# Reading mutations in a minibinder against YbeY

The target is endoribonuclease YbeY from Myxococcota, possibly one domain of it: MPFHLSIVRGPHAGLDRADLKVRLEAMMRKRNLEVEEVSFLLTDDKQIHELNREYRGYDKPTDVLAFALTEGDVGPRDTGLLGDVIVSVPTARRQAREAKRPLVDELTMLLAHGLLHLLGYDHATVKEDRVMRAETDVLVAAAELASASKKKKARAPSKKRTVALAIAQRSPGAPPKKAPKKG

The starting design is a 66-residue minibinder: LEPGEPLVLRLLEIHPSPENPTREEREEAIRVLRASGRPRYNALADVIEENLRKGKPFPVRIYARD

In silico complex, binder last:
């Protein structure tokens, strides 16, 4: 997957880079972004504040910024370069605490929101906001499912499966069927 | 410009006001992108060059959640 994840201006306690990559891969795949380039940057309040001030004119931090490359209005050109998504980890942590959810879930939502901006979604009207929230939920669900599936595989026992009680299956377990699984 | 770096942030170091960059700033962005040798960066340079000829804005928009 041609996205890049950078984590800078740390340390940032409680981040799992591998899990974040699994979540980002799932979101990119859900949007059929197999070849497009995206940069994701996790940083601190100072850096995102400077960017927000310099490029949006607001002298305050924010939770996420998206710097979207817009295609020209003349001629159909597809560069495959979508842009940059920047997230403040400290702001996401405060928001996660207030919402009583894990930091990774808040980061996932903010990264999904930024990715949708790179795809041309906005929330300037009530209708646009409703659509973008729904699409964010779709991406978050895909990311959470992929994360849960990866953790389930990592916890599966490596030993041989027990004999099945039923003739019909295999193994893993039971269900076997699930891969990899215990029986 | 290296793969994996935030491309748009690197370009914006040339253009402090992306909504209204000067001609010279746009020409510098084109030079930097073409010097990379990357086909995708050359394609982006083509977009910027076309926009410059047509009087169109630099092809960046900046969004936040709020």
């Amino acid at each position: 997957m041609p996205f890049h994840l950078s984590i800078v201006r740390g340390p940032h306690a409680g981040l799992d880079r591998a899990d974040l990559k699994v979540r980002l891969e799932a979101m990119m795949r859900k949007r059929n972004l197999e070849v497009e380039e995206v940069s994701f940057l996790l940083t601190d309040d100072k850096q995102i504040h400077e960017l927000n001030r310099e490029y949006r004119g607001y002298d305050k931090p924010t939770d996420v910024l998206a710097f979207a490359l817009t295609e020209g209005d003349v001629g159909p050109r597809d560069t495959g370069l979508l842009g940059d998504v920047i997230v403040s980890v400290p702001t996401a942590r405060r928001q996660a605490r207030e919402a009583k959810r894990p930091l990774v879930d808040e980061l996932t939502m903010l990264l999904a929101h930024g990715l949708l901006h790179l795809l041309g979604y906005d929330h300037a009207t009530v209708k646009e906001d409703r659509v973008m929230r729904a699409e964010t939920d779709v991406l978050v669900a895909a990311a959470e499912l992929a994360s849960a599936s990866k953790k389930k595989k990592a916890r599966a026992p490596s030993k041989k499966r027990t004999v099945a009680l039923a003739i019909a299956q295999r193994s893993p377990g039971a269900p076997p069927k699930k891969a990899p699984k215990k029986g | 410009l290296e793969p994996g770096e935030p491309l748009v942030l690197r370009l914006l170091e040339i253009h402090p006001s992306p909504e209204n960059p000067t001609r010279e700033e746009r020409e510098e962005a084109i030079r930097v992108l073409r010097a990379s040798g990357r086909p995708r960066y050359n394609a982006l340079a083509d977009v910027i060059e076309e926009n410059l000829r047509k009087g169109k804005p630099f092809p960046v928009r900046i969004y936040a959640r709020d």

The site combines a hydrophobic surface, including target L51, Y55, F67, L69 and L81, with an exposed strand edge at target A66 and A68. The binder's first and third helices cover the hydrophobic surface. Its strand pairs with the edge, and its tail reaches toward target H113, H117 and H123.

All structures here are computer models, and effects on binding are predicted from them, not measured. Each mutant is compared with the reference, the best design so far, which at first is the starting design.

## A64T

Q: A64, in the binder's tail, rests against target R56 and makes backbone hydrogen bonds to target H117 and H123. What does threonine do here?

A: The predicted effect is neutral, so the reference stays. T64 keeps those contacts and adds hydrogen bonds to target T62 and the backbone of target V64. A small polar side chain seems to fit, though its new bonds may only replace bonds to water.

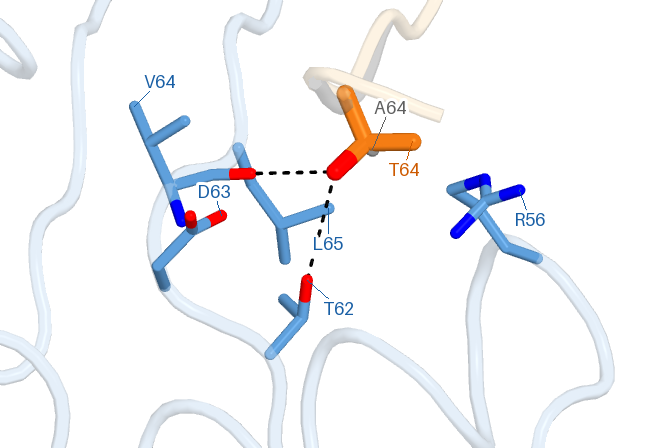
A64T with target R56, T62, D63, V64 and L65, showing the old side chain in gray, the new in orange and target residues in blue. Throughout, dashed lines are the polar contacts of just the one model drawn; the text goes by what most predictions agree on, which may be fewer bonds.

## D46E

Q: Binder D46, in the third helix, only grazes target R77. Does a longer acid change anything?

A: The predicted effect is negligible, and the mutation is dropped. E46 also just brushes R77, so the extra reach yields no steady ion pair. Elsewhere, binder D66 gains a salt bridge to target R56, while binder R61 loses one to target D122.

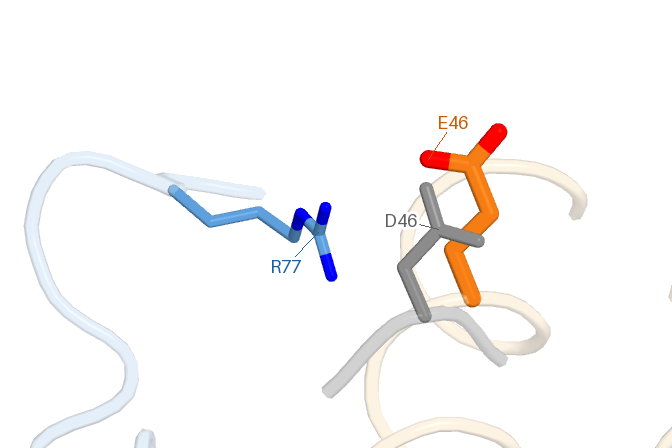
D46E beside target R77.

## P6R

Q: Binder P6 sits in the loop before the first helix, against target D84. How does arginine fare next to this acid?

A: The reference stands, as the predicted effect is neutral. R6 forms no salt bridge with D84. It lies against target L41 and makes a backbone hydrogen bond to target S39, apparently an even trade.

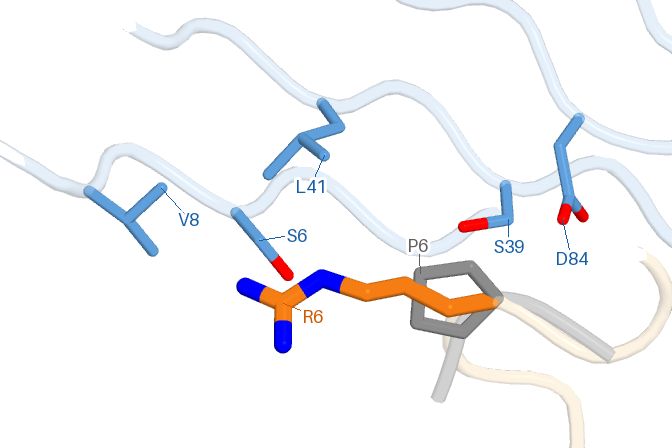
P6R with target S6, V8, S39, L41 and D84.

## P6D

Q: What if the same proline, touching target D84, becomes an acid itself?

A: Again the predicted effect is neutral, and proline stays. D6 has only slight contact with target S39 and D84, and binder L7 loses its backbone hydrogen bond to D84. Tolerance of either charge suggests that this side chain contributes little.

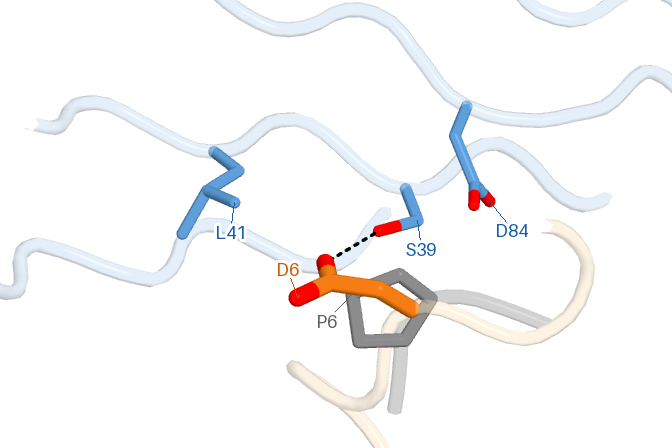
P6D with target S39, L41 and D84.

## L7Y

Q: Binder L7, in the first helix, leans on target L81 and hydrogen-bonds through its backbone to target D84. What follows from a tyrosine?

A: The predicted effect is close to nil, so leucine stays. Y7 keeps both contacts, touches target S39 and G83, and hydrogen-bonds to the backbone of target E37, L82 and G83. However, binder L9 loses contact with target I86, and binder R40 no longer lies against target E37. Gains and losses may cancel.

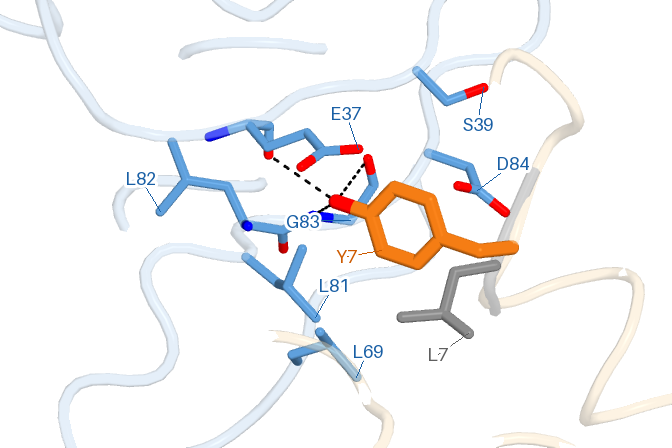
L7Y with target E37, S39, L69, L81, L82, G83 and D84.

## E5R/H15L

Q: Binder E5 skims target S39, and binder H15, just past the first helix, has no steady target contact. What comes of changing both loop residues?

A: The predicted effect is positive, and this mutant becomes the reference. R5 still only skims S39, L15 lightly touches target Y55, and binder D66 gains a salt bridge to target R56. Leucine may suit the aromatic neighbor, or the added positive charge may suit this acid-rich site, but neither mutation can be credited alone.

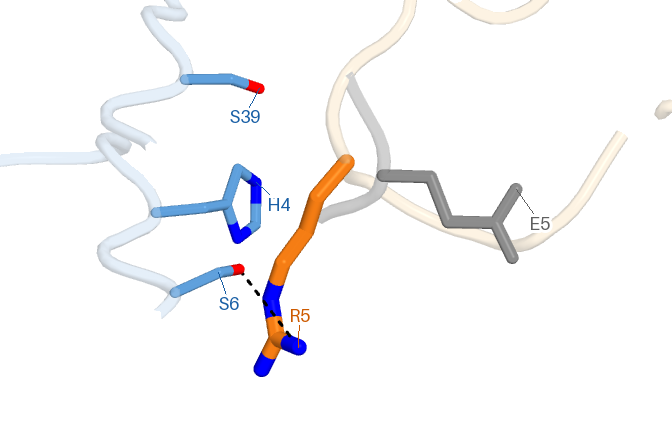
E5R with target H4, S6 and S39.

## L12M/L44R

Q: Binder L12, in the first helix, contacts target Y55 and F67, with a backbone hydrogen bond to Y55. Binder L44, in the third helix, meets target L69 and L81. How do methionine and arginine compare?

A: Here the predicted effect is strongly negative, and both leucines stay. Yet M12 keeps the old contacts, as does R44, which adds a salt bridge to target E71 and a hydrogen bond to the backbone of target T70. The contacts alone do not explain this. Placing a charge among leucines may be costly, or methionine may fit less snugly, and the pair cannot tell us which.

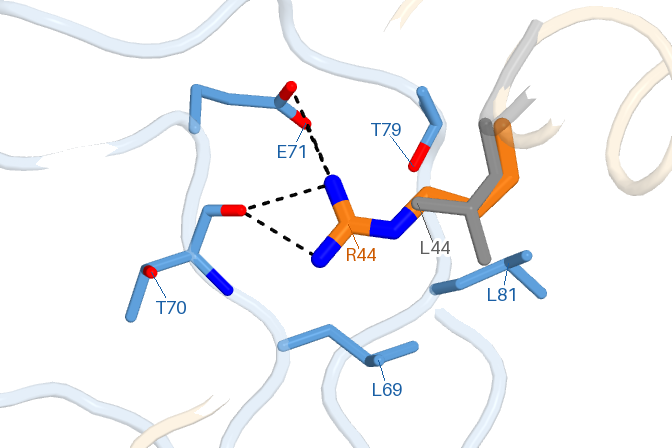
L44R with target L69, T70, E71, T79 and L81.

## R5E/N42S

Q: Binder R5 has only a glancing contact with target S39, and binder N42, in the third helix, has no steady partner on the target. What happens when glutamate returns alongside a serine?

A: The predicted effect is neutral, leaving the reference unchanged. E5 grazes S39, and S42 finds no target partner. This hints that arginine is not essential to the earlier gain, although N42S clouds the comparison.

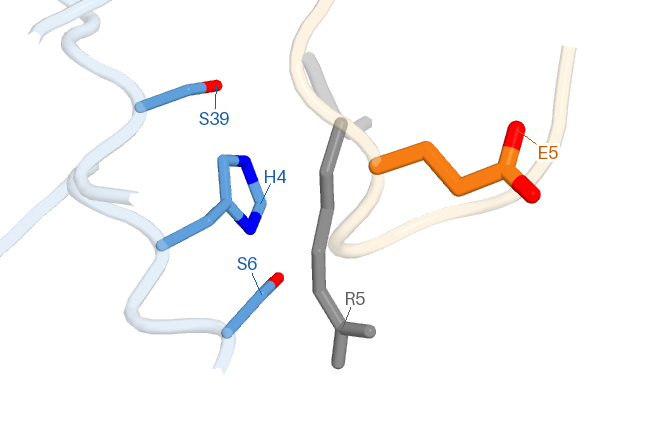
R5E with target H4, S6 and S39.

## P6H

Q: In the current reference, binder P6 touches target L41 and D84. What does histidine bring?

A: Its predicted effect is negligible, and it is not kept. H6 retains L41, gives up D84, and hydrogen-bonds to target S6 and, through its backbone, target S39. Like arginine and aspartate, it suggests an undemanding position at the rim.

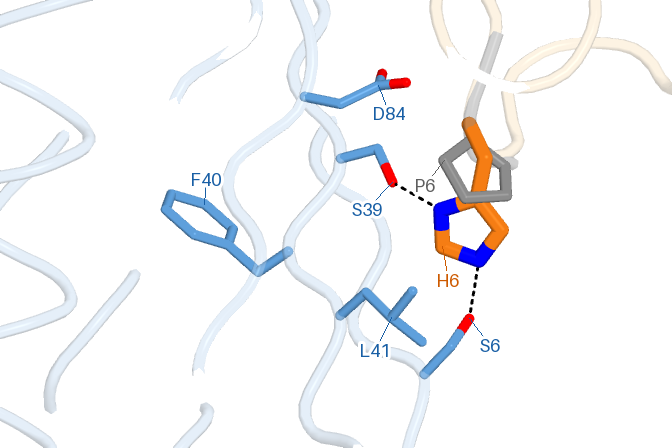
P6H with target S6, S39, F40, L41 and D84.

## R10Q

Q: Binder R10 lies in the first helix without steady target contact. Does removing its charge matter?

A: The predicted effect is positive, and Q10 joins the reference. It has no steady target contact either, and binder R40 loses a hydrogen bond to the backbone of target G80. The contacts do not explain the gain, which may arise within the binder.

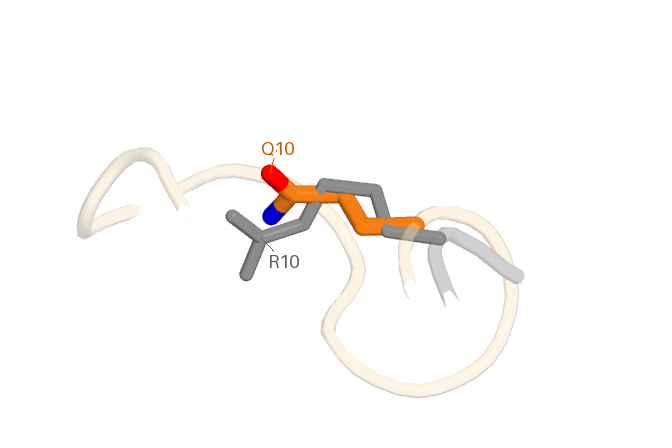
R10Q, with no target residue near enough to draw.

## T22S

Q: Binder T22 is a loop residue away from the interface. What does trimming its methyl group do?

A: Threonine stays, because the predicted effect is neutral. S22 also sits clear of the target, and such a similar side chain probably disturbs little. Binder A64 loses its backbone hydrogen bond to target H117 without evident cost.

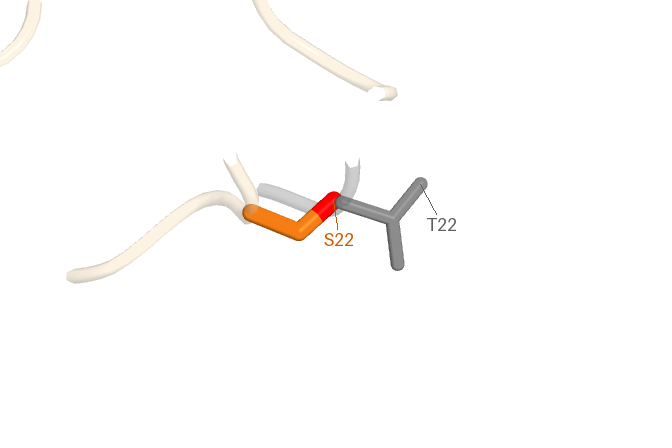
T22S, with no target residue close enough to show.

## I14M

Q: Binder I14, at the end of the first helix, makes no lasting target contact. How does methionine fare?

A: This mutant becomes the reference, with a positive predicted effect. M14 gains no steady target contact, and binder G4 loses a backbone hydrogen bond to target S6, so the interface offers no explanation. An unbranched side chain may suit the helix better.

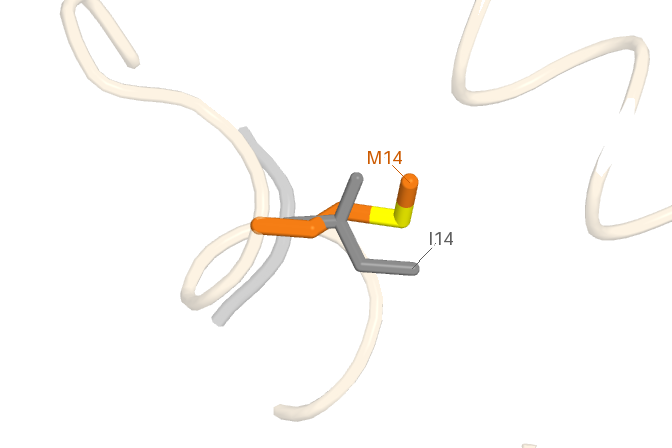
I14M, with no target residue within drawing range.

## A64L

Q: Binder A64 still sits against target R56, its backbone bonded to target H117 and H123. What does leucine do here?

A: The predicted effect is negative, and alanine stays. L64 touches target R56 and Y58, but the bonds to the histidines disappear. Since threonine preserves them and is tolerated, the larger leucine probably pushes the tail out of position.

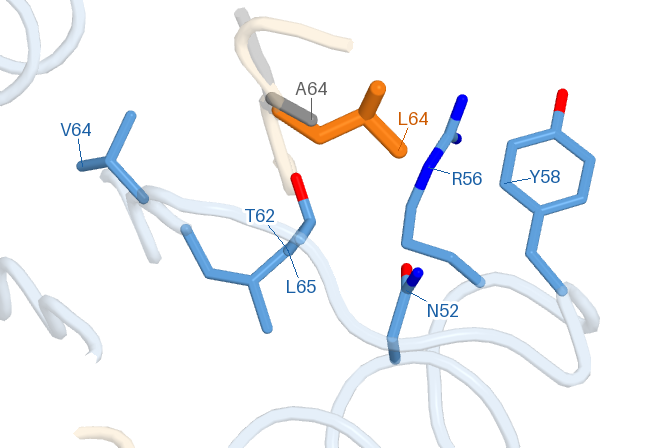
A64L with target N52, R56, Y58, T62, V64 and L65.

## G4D

Q: Binder G4, in the opening loop, brushes target H4 and S6. What changes with aspartate?

A: The predicted effect is neutral, and glycine remains. D4 makes a backbone hydrogen bond to target S6. That bond vanishes in the I14M mutant and returns here without benefit, so it probably matters little.

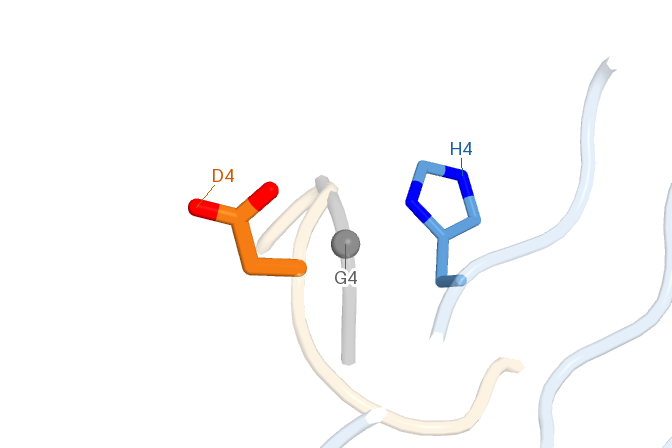
G4D beside target H4.

## A43Y/R65Y

Q: Binder A43, in the third helix, touches target T79. Binder R65, in the tail, lies along target V64, M109, L110 and H113 and forms a salt bridge with target D63. How does tyrosine do at both positions?

A: The pair is set aside, since its predicted effect is negative. Y43 still touches T79, and Y65 keeps the same neighbors but cannot make the salt bridge. Losing that ion pair is a plausible cause, though bulk at position 43 may also contribute.

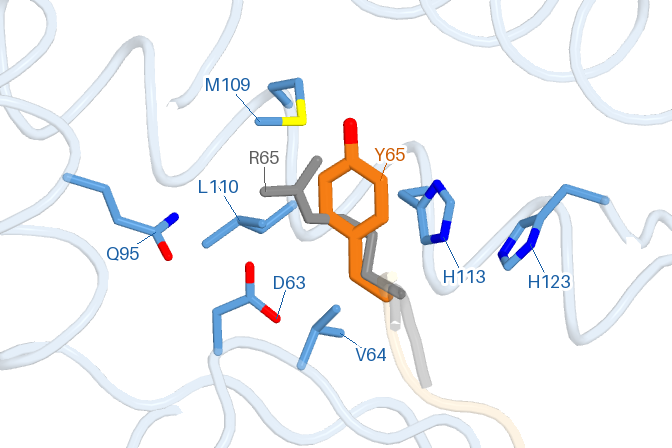
R65Y with target D63, V64, Q95, M109, L110, H113 and H123.

## D46G

Q: Binder D46 now has no steady target contact. What if its side chain is removed from the helix altogether?

A: The predicted effect is neutral, so aspartate stays. G46 makes no steady contact either, while binder R61 regains its salt bridge to target D122. Together with D46E, this suggests that the interface asks little of position 46.

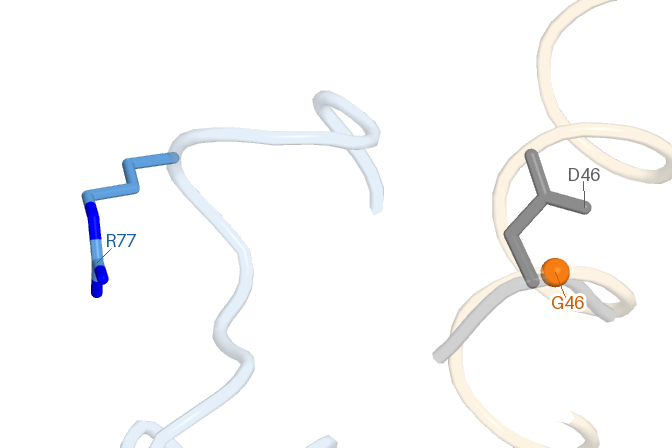
D46G beside target R77.

## The best design and what YbeY wants

The best design carries E5R, R10Q, I14M and H15L: LEPGRPLVLQLLEMLPSPENPTREEREEAIRVLRASGRPRYNALADVIEENLRKGKPFPVRIYARD

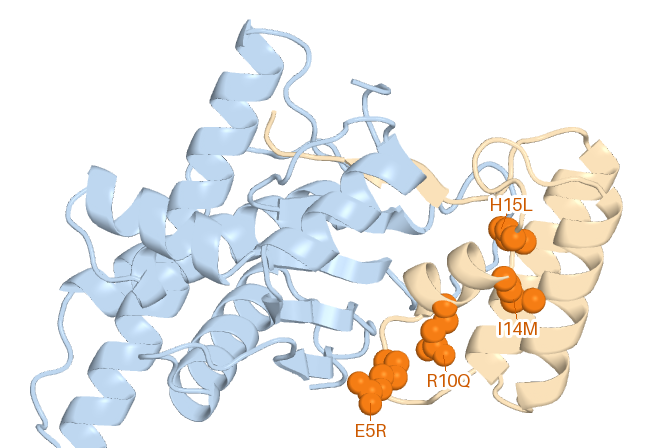
The whole final complex, with the target in pale blue, the binder in pale orange and side chains that differ from the start as orange spheres.

Its predicted binding is far better than that of the starting design, and the modelled interface is confident. The retained mutations all lie at the rim or away from the target, leaving the central contacts largely intact.

The predictions favor hydrophobic side chains over the target's hydrophobic surface. Binder V8, L9, L12 and I62 gather around target F67, with L12 and I62 also meeting target Y55, while binder L7, Y41 and L44 cover target L81. Backbone hydrogen bonds tie binder residues 7 to 9 to target D84, and binder P59, R61 and Y63 to target T70, A68 and A66. Binder R38 and R40 pair with target E37. Most of these positions are unmutated here, so their roles rest on the models alone.

In the tail, the predictions favor a small residue at binder position 64, alanine or threonine, and an arginine at 65 facing target D63. Binder positions 4, 6, 22 and 46 tolerate the substitutions tried, and position 7 accepts tyrosine. The predictions argue against leucine at 64 and the pairs A43Y/R65Y and, most strongly, L12M/L44R. They also caution against judging a mutation by its added hydrogen bonds or salt bridges alone.